# A nanobody against a cystatin-like protein

A site that mixes positive charge with exposed hydrocarbon poses a double problem: a binder must cover the nonpolar patches without stranding charged groups away from water. The target here, a cystatin-like protein from the nasuta subgroup, offered such a surface, with lysine and arginine lying among leucine and valine across a helix, a strand and the loop between them.

Target sequence: MVAIKLLFLTIFTLVNLSNGKPRLLKGHEHYAAKTRFLHALRYVAAVGGPKYKVSSIGAVSNEIRFGSLDIYDVDLFIGTPKPVQQCQVKIWSRPWKPGSGINIKISCDGTLEFETDY

Starting nanobody (VHH): QVQLVESGGGLVQPGGSLRLSCAASGFDFSIYNMAWFRQAPGKEREGVSWLDPFGESTTYVDSVKDRFTISRHNANNTVYLQMNMLKPEDTAIYYCAADSSPLDIPDPEDYGYWGQGTQVTVSS

The two are predicted to dock like this:
């Protein structure tokens, strides 16, 4: 009885430690993440943030950390002609928070450009 | 290499219908707004219709509301304009355009990609 409970606790702990790294989204998950990202950019523009256009959407990873965190590697620009900026956009969903529970952070070329709660 | 290729233009009598197609290649179609513009002789190019990447939000210029329908099929990278109840004032070169702006109905200057155009002529 005790040995079985200790074994389950050990296995549960090891599984949780191995799940601490971001996983790369592919296929249908990547497509769904692109949709969430495009909606997020429209919200940022709507609340008076920067009106980013998308040059490319690269890798998207997800991490479970007190909610669901999507991390987007994207190339963004404002206006035409561009300088294109290499950006990382983080969309953090915590449904128990007031409102929609979504936080959006946009960092480009190593600088935090915009952050909003949704 | 980005390409937008319009087709389906032609000569039609007033009250008739045409369906324009725009085949896209060389970019990720699923992230772009798609739009139709038109330019009549001696006039500035004007927006006709706009469609978001999701197929959820559309906008039309007032003169074509309830007659024209924009749609897209992301699996085959194609946007369409169904034009019904055509009038002589719809005579123009129709252009397909693409842009990734988060705004509805960007100005023509904001569109990054353009087709070569297809002629639509409505005359009795």
């Amino acid at each position: 009885m005790v040995a079985i409970k200790l074994l389950f606790l050990t296995i549960f702990t090891l599984v949780n430690l191995s799940n601490g790294k971001p996983r790369l989204l592919k296929g249908h998950e990547h497509y769904a993440a692109k949709t969430r990202f495009l909606h997020a950019l429209r919200y940022v523009a709507a609340v008076g943030g920067p009106k980013y256009k998308v040059s490319s959407i690269g890798a998207v990873s997800n991490e479970i950390r007190f909610g669901s965190l999507d991390i987007y590697d994207v190339d963004l620009f404002i206006g035409t002609p561009k300088p294109v900026q290499q950006c990382q956009v983080k969309i953090w969903s915590r449904p128990w928070k007031p409102g929609s529970g979504i936080n959006i952070k946009i960092s480009c070329d190593g600088t935090l450009e915009f952050e909003t709660d949704y | 290499q980005v390409q937008l290729v319009e087709s389906g233009g032609g000569l039609v009598q007033p009250g008739g219908s045409l369906r324009l197609s725009c085949a896209a290649s060389g970019f990720d179609f699923s992230i772009y707004n798609m739009a139709w513009f038109r330019q009549a002789p001696g006039k500035e190019r004007e927006g006709v219709s706009w469609l978001d990447p999701f197929g959820e939000s559309t906008t039309y210029v007032d003169s074509v509301k309830d007659r024209f329908t924009i749609s897209r099929h992301n699996a085959n990278n194609t946007v369409y304009l169904q034009m019904n109840m055509l009038k002589p004032e719809d005579t123009a070169i129709y252009y397909c355009a693409a842009d990734s702006s988060p705004l509805d109905i960007p100005d023509p200057e904001d569109y990054g990609y353009w087709g070569q155009g297809t002629q639509v002529t409505v005359s009795s």

Residues are numbered sequentially along each chain, without an antibody numbering scheme. All structures and outcomes here were computed, and no affinity was measured.

In the starting model, the nanobody's CDR1 and CDR2 lay along the target helix around Lys34 and Leu38, while CDR3 reached from the target's Arg42 to its Lys51–Val54 segment. Each candidate was made from the best design so far, called the reference, and compared with it. Mutations always refer to the nanobody.

## The helix face and the strand edge

Glu56His, in CDR2, made predicted affinity fall sharply. The glutamate had only grazed the target's His39, and the histidine candidate could not be placed on the target with confidence. Losing negative charge near a basic surface may have mattered, but so faint a contact did not explain so large an effect.

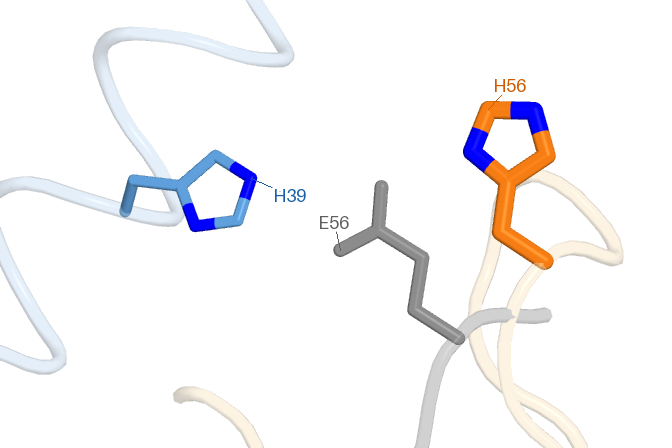
Glu56His beside the target's His39, with the old side chain in gray, the new one in orange and target residues in blue. These views use one predicted model apiece and draw its polar contacts as dashes; the text goes by what most predictions agree on, which may be fewer bonds.

Ser30Asp and Asn33Ser in CDR1, combined with Pro108Glu and Asp110Glu in CDR3, gave a far poorer predicted binder. In the reference, Ser30 hydrogen-bonded to the target's Lys34, Asn33 to its Arg42, and the backbone of Asp110 to its Lys53; Pro108 had no lasting contact. No reliable complex emerged despite the added acids, and no single mutation could be blamed.

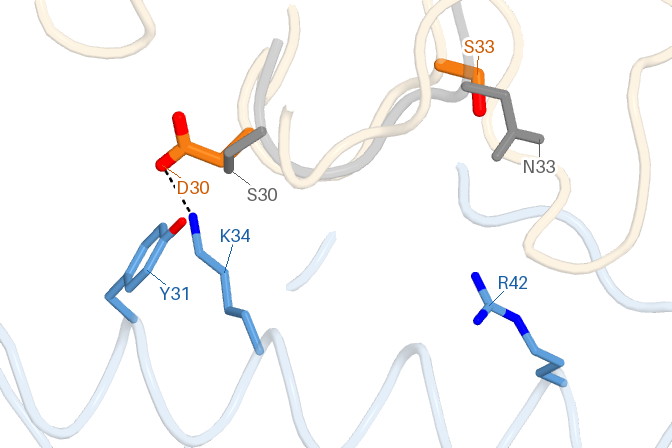
Ser30Asp and Asn33Ser, shown with the target's Tyr31, Lys34 and Arg42.

With Ser100Asn in CDR3, predicted affinity was much lower. The serine had rested against the target's Val54 and hydrogen-bonded to its backbone, whereas the mutant had no dependable binding position. Asparagine can also form hydrogen bonds, but its longer amide probably suited this close approach to the strand less well than a short hydroxyl.

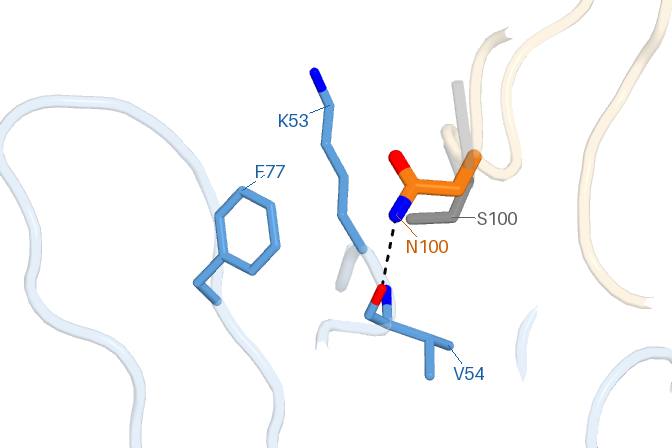
Ser100Asn near the target's Lys53, Val54 and Phe77.

## CDR3 and the neighboring loops

Leu103Glu, in CDR3, raised predicted affinity. Leucine had lain against Lys51 in the target's loop; glutamate kept that packing and added a salt bridge. Lysine has a hydrocarbon stem and a charged tip, and glutamate could engage both, which plausibly outweighed the loss of packing between the nanobody's Ser101 and the target's Lys53. This candidate became the reference.

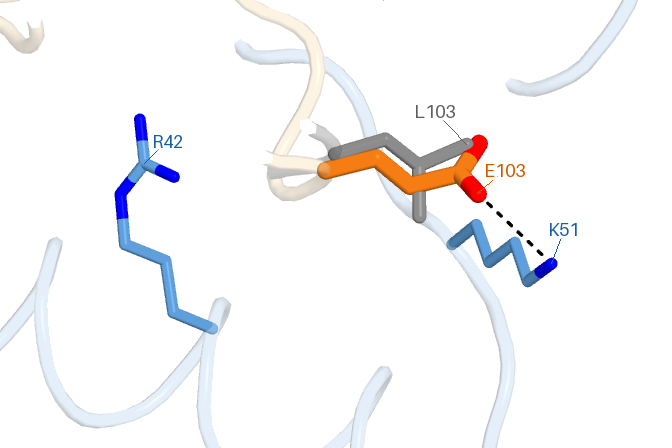
Leu103Glu with the target's Arg42 and Lys51.

A candidate carrying Asn33Asp in CDR1 and Asp52Gln, Pro53Gln and Phe54Tyr in CDR2 underperformed heavily in silico. The nanobody's Asn33 had hydrogen-bonded to the target's Arg42, which Asp52 only brushed. Pro53 had covered the target's Leu38, and Phe54 its Thr35, Leu38 and His39. The mutant's placement was uncertain. More polar groups over the exposed leucine may have been costly, although the four effects could not be separated.

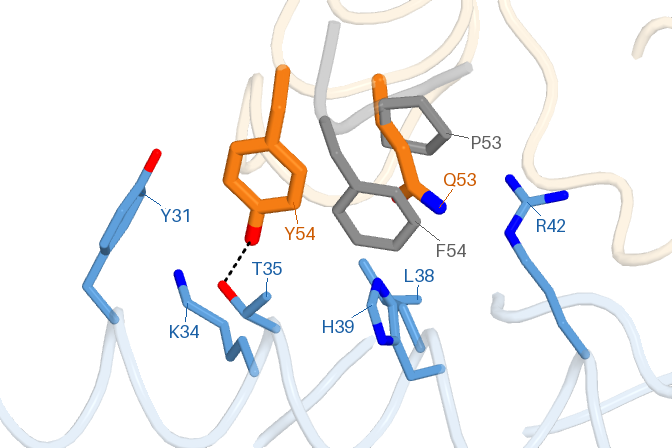
Phe54Tyr and Pro53Gln against the target's Tyr31, Lys34, Thr35, Leu38, His39 and Arg42.

Gly112Ser, near the end of CDR3, produced a better predicted binder. Neither residue touched the target consistently, so the contacts offered no explanation. Serine allows fewer backbone conformations than glycine and might have steadied the loop. The mutation was carried forward in the new reference.

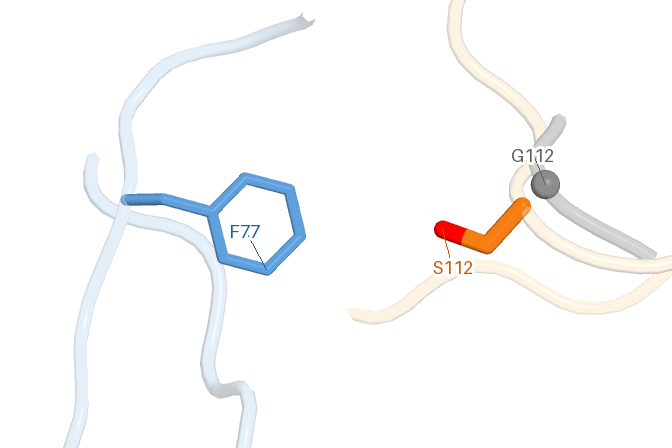
Gly112Ser, drawn with the target's Phe77.

## CDR1 between helix and strand

Ser30Leu left predicted affinity essentially unchanged. Serine's hydrogen bond to the target's Lys34 gave way to leucine packing against Lys34 and Tyr31, and the nanobody's Ile31 picked up the target's Ile57. The polar and nonpolar arrangements appeared to be worth about the same. The reference kept serine.

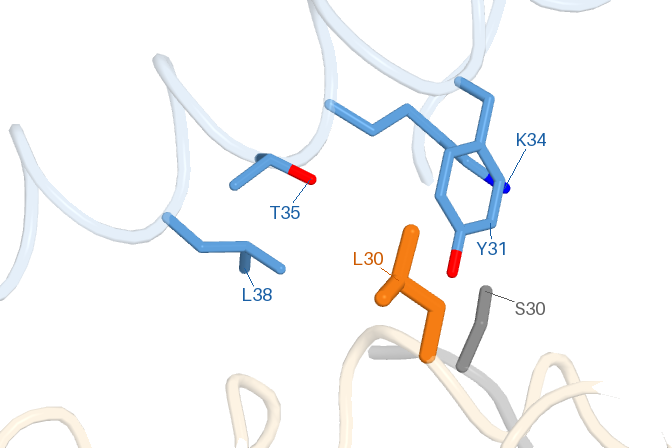
Ser30Leu beside the target's Tyr31, Lys34, Thr35 and Leu38.

Predicted affinity fell steeply with Tyr32Arg. Tyrosine had scarcely reached the target's Val54, while arginine hydrogen-bonded to the backbone of both Val54 and Ser55, and the nanobody's Ile31 again gained contact with the target's Ile57. These gains did not account for the result. Bringing positive charge toward a basic site, or removing an aromatic ring that supported the loop, may have cost more than the new bonds returned.

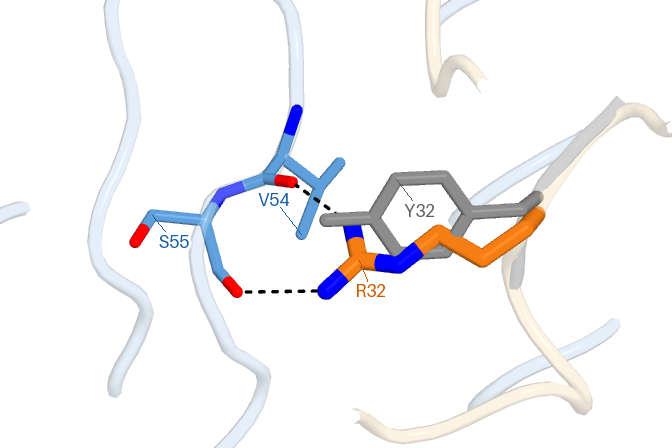
Tyr32Arg next to the target's Val54 and Ser55.

## The tip of CDR3 and the CDR2 patch

The Glu103Arg candidate was a much poorer predicted binder. Glutamate had packed against the target's Lys51 and paired with its charge; with arginine, no trustworthy complex was obtained. Repulsion between like charges was the natural inference, and it fitted the whole series at this position: acidic ahead of neutral, and basic well behind.

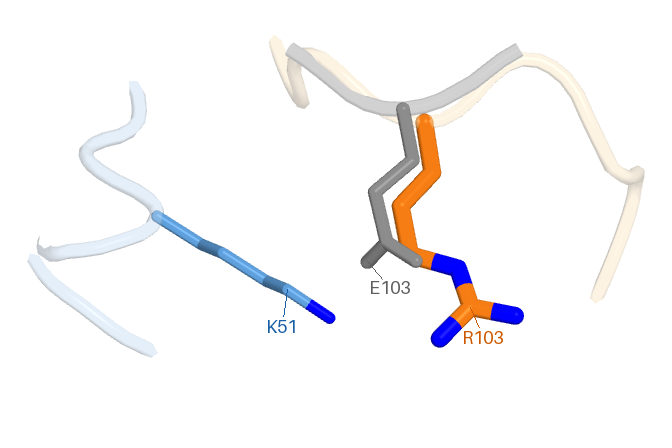
Glu103Arg facing the target's Lys51.

Pro102Leu also underperformed by a wide margin in silico. Proline had nestled among the target's Arg42, Ala45, Lys51 and Tyr52, where the helix meets the loop, and the leucine mutant found no convincing fit. Both residues are nonpolar, so the likely difference was shape: proline's compact ring fills a small recess while also restraining the backbone.

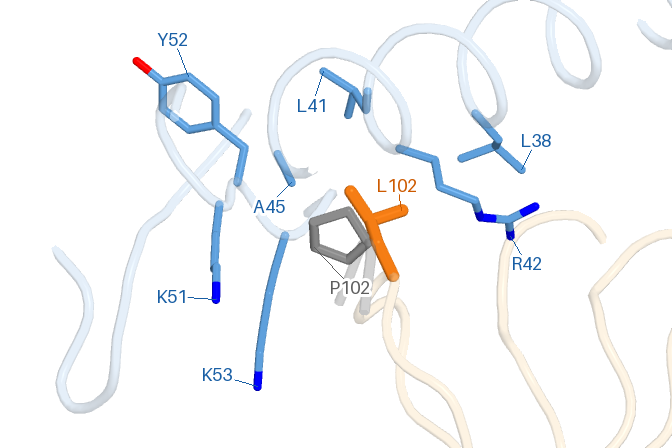
Pro102Leu among the target's Leu38, Leu41, Arg42, Ala45, Lys51, Tyr52 and Lys53.

Phe54Met in CDR2, together with Ser100Thr, Ile105Val and Pro108Glu in CDR3, outperformed the reference in silico. Methionine kept phenylalanine's packing on the target's Leu38 and His39 but gave up Thr35, and the nearby nanobody residue Glu56 gained a hydrogen bond to His39. Threonine preserved serine's packing and backbone hydrogen bond at the target's Val54, consistent with a preference for a short hydroxyl. Positions 105 and 108 made no stable contact before or after. No mutation could be credited alone, and all four entered the new reference.

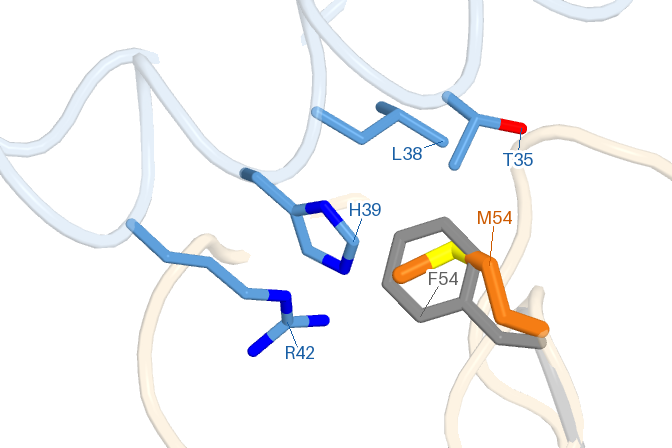
Phe54Met against the target's Thr35, Leu38, His39 and Arg42.

## Around Lys34 and the center of the site

Asp28Asn, in CDR1, lowered predicted affinity greatly. Aspartate had formed a salt bridge with the target's Lys34, whereas asparagine held no persistent contact. Because the two side chains are almost the same size and shape, the comparison pointed to the negative charge as the feature that mattered.

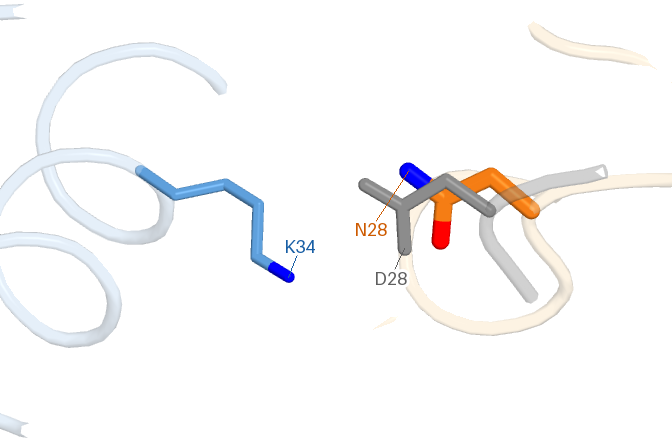
Asp28Asn beside the target's Lys34.

Combining Ser30Glu, Ile31Lys, Pro102Leu and Asp110Tyr left predicted affinity far lower, with no credible bound arrangement. In the reference, Ser30 hydrogen-bonded to the target's Lys34, and Ile31 covered its Leu38, Val54 and Ile57. Pro102 occupied its recess, now touching the target's Leu41 as well, and Asp110 met Lys53 through packing, a backbone hydrogen bond and a salt bridge. Pro102Leu had already been very damaging alone and may have sufficed. Lysine on a hydrophobic patch also looked unfavorable, but was not tested separately.

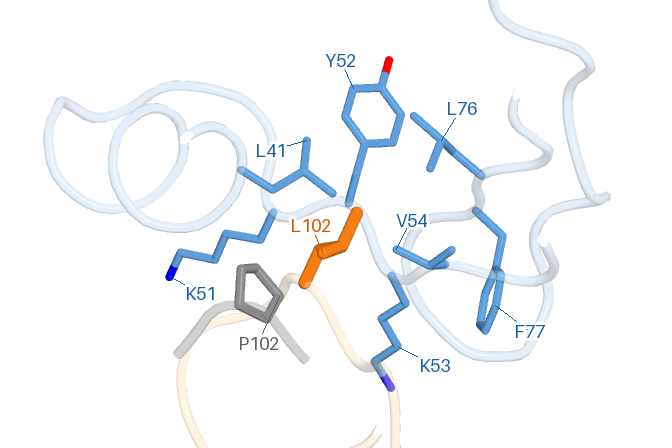
Pro102Leu, with the variant laid onto the earlier design's pose, near the target's Leu41, Lys51, Tyr52, Lys53, Val54, Leu76 and Phe77.

Glu56Asp, Thr100Ser, Pro102Gly and Val105Ile together caused a large fall in predicted affinity, and the complex could not be modelled reliably. Glu56 had hydrogen-bonded to the target's His39 and Thr100 to the backbone of its Val54, while Val105 had no regular partner. Ser100 and Ile105 had both been present in earlier references, so suspicion fell on the other two changes. Glycine would empty the proline's recess and loosen the loop, and aspartate might be too short to reach His39.

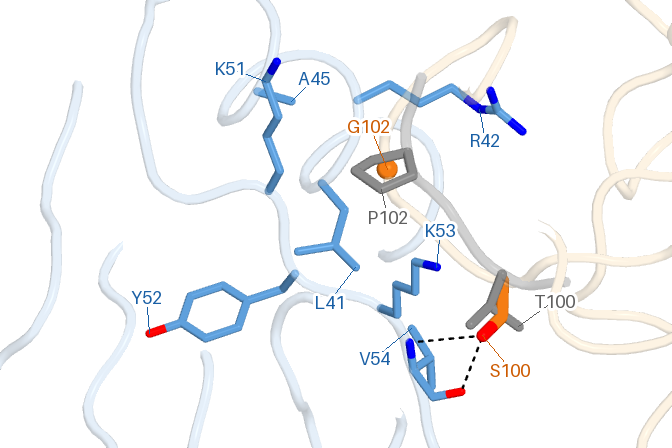
Pro102Gly and Thr100Ser with the target's Leu41, Arg42, Ala45 and Lys51 through Val54.

## Around Lys53 and Arg42

Ser101Glu, in CDR3, yielded a far poorer predicted binder. Serine had only skimmed the target's Arg42 and Lys53. Although both are potential partners for an acid, the glutamate candidate had no well-defined position on the target. The contacts left this unexplained; there may have been too little room between Thr100 and Pro102 of the nanobody for a longer, charged side chain.

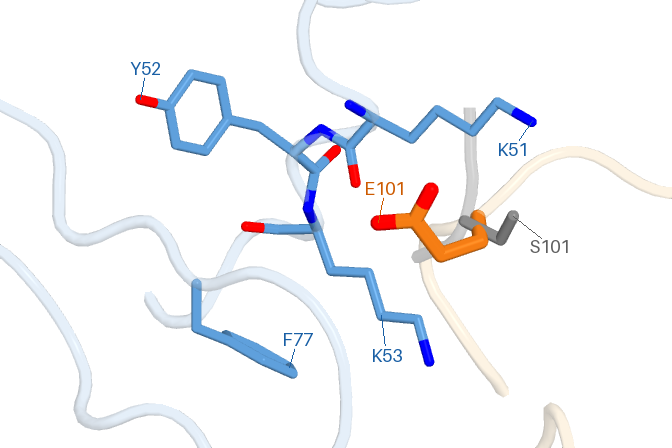
Ser101Glu, with the variant laid onto the earlier design's pose, beside the target's Lys51, Tyr52, Lys53 and Phe77.

Predicted affinity was lower with Asp110Trp, also in CDR3. The backbone hydrogen bond to the target's Lys53 survived, but aspartate's salt bridge and packing with that lysine disappeared. The bulky indole added no replacement contact, suggesting that the acidic side chain had contributed something beyond the backbone bond.

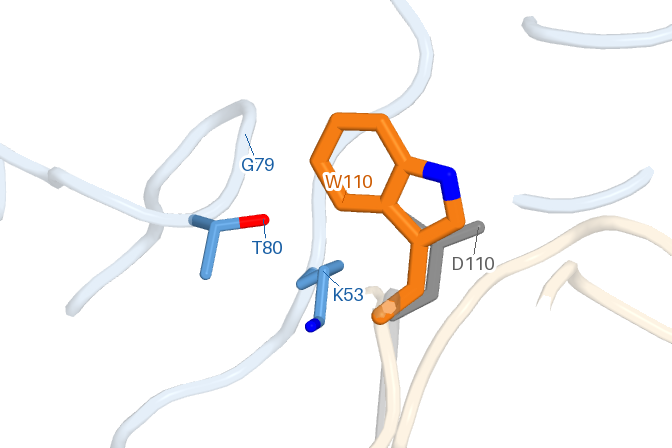
Asp110Trp near the target's Lys53, Gly79 and Thr80.

Asn33Leu, in CDR1, performed about level with the reference in silico. Asparagine's hydrogen bond to the target's Arg42 was lost, and leucine made only glancing contact. That bond therefore seemed dispensable, perhaps because water could satisfy the arginine about as well. The reference retained asparagine.

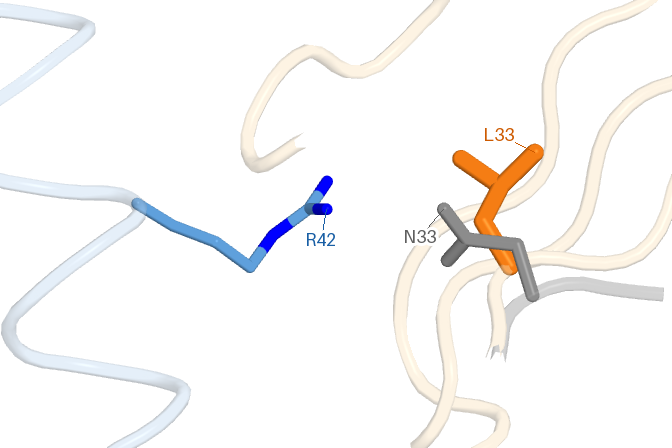
Asn33Leu beside the target's Arg42.

The CDR2 mutation Asp52Leu underperformed in silico. Aspartate had been at the margin of contact with the target's Arg42, whereas leucine packed against it, and the nanobody's Glu103 gained a backbone hydrogen bond to the same arginine. However, the nanobody's Met54 lost its hold on the target's Leu38. That loss, or the removal of negative charge near Arg42, may have outweighed the additions. The mutation was not kept.

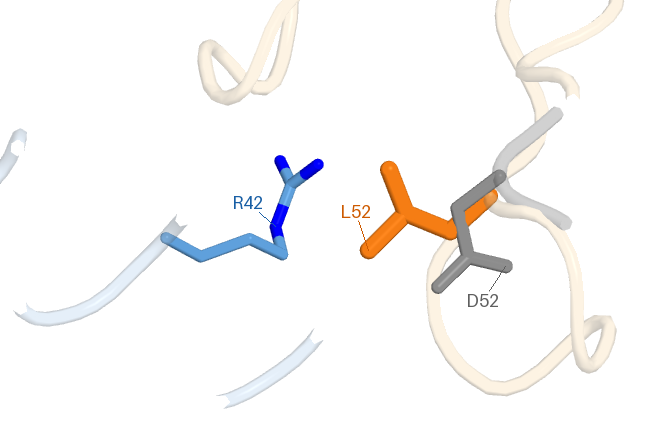
Asp52Leu beside the target's Arg42.

## What the target favors

The best design carried Phe54Met, Ser100Thr, Leu103Glu, Ile105Val, Pro108Glu and Gly112Ser. Its interface was modelled with confidence, and its predicted affinity was far higher than that of the starting nanobody.

Final sequence: QVQLVESGGGLVQPGGSLRLSCAASGFDFSIYNMAWFRQAPGKEREGVSWLDPMGESTTYVDSVKDRFTISRHNANNTVYLQMNMLKPEDTAIYYCAADTSPEDVPDEEDYSYWGQGTQVTVSS

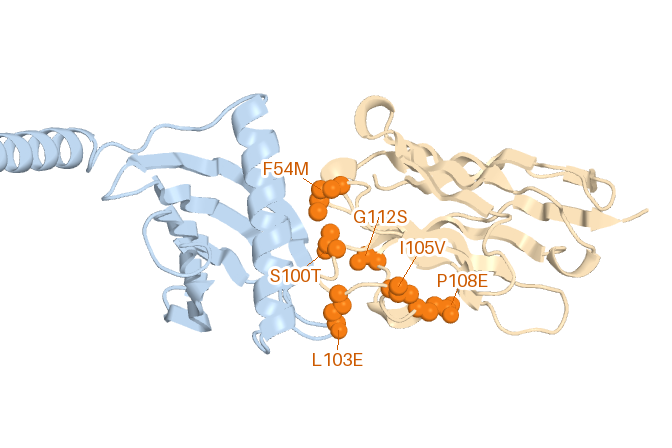
The whole final complex, with the target in pale blue, the nanobody in pale orange and side chains that differ from the start as orange spheres.

The predictions favored acids placed to meet particular target charges: nanobody Asp28 with Lys34, Glu103 with Lys51, and Asp110 with Lys53. Asp104 also paired with the target's Arg42 in the final model, although it was never varied. Glu56, by the target's His39, and Asp52, near its Arg42, were best left acidic.

Between these charges, the predictions favored a close fit. The nanobody's Pro102 filled the recess between helix and loop, and a short hydroxyl side chain at position 100 met the target's Val54 backbone. Nonpolar Ile31, Pro53 and Met54 covered the target's Leu38, though none was tested alone. Nanobody positions 30 and 33 tolerated leucine, and serine was preferred to glycine at 112 despite making no steady contact.

The changes to avoid, on these predictions, were arginine at nanobody positions 32 or 103, removal of the paired acids, replacement of Pro102, and longer side chains such as asparagine at 100 or glutamate at 101. Neither extra negative charge nor extra contacts guaranteed higher predicted affinity: an acid needed a partner within reach and room to meet it.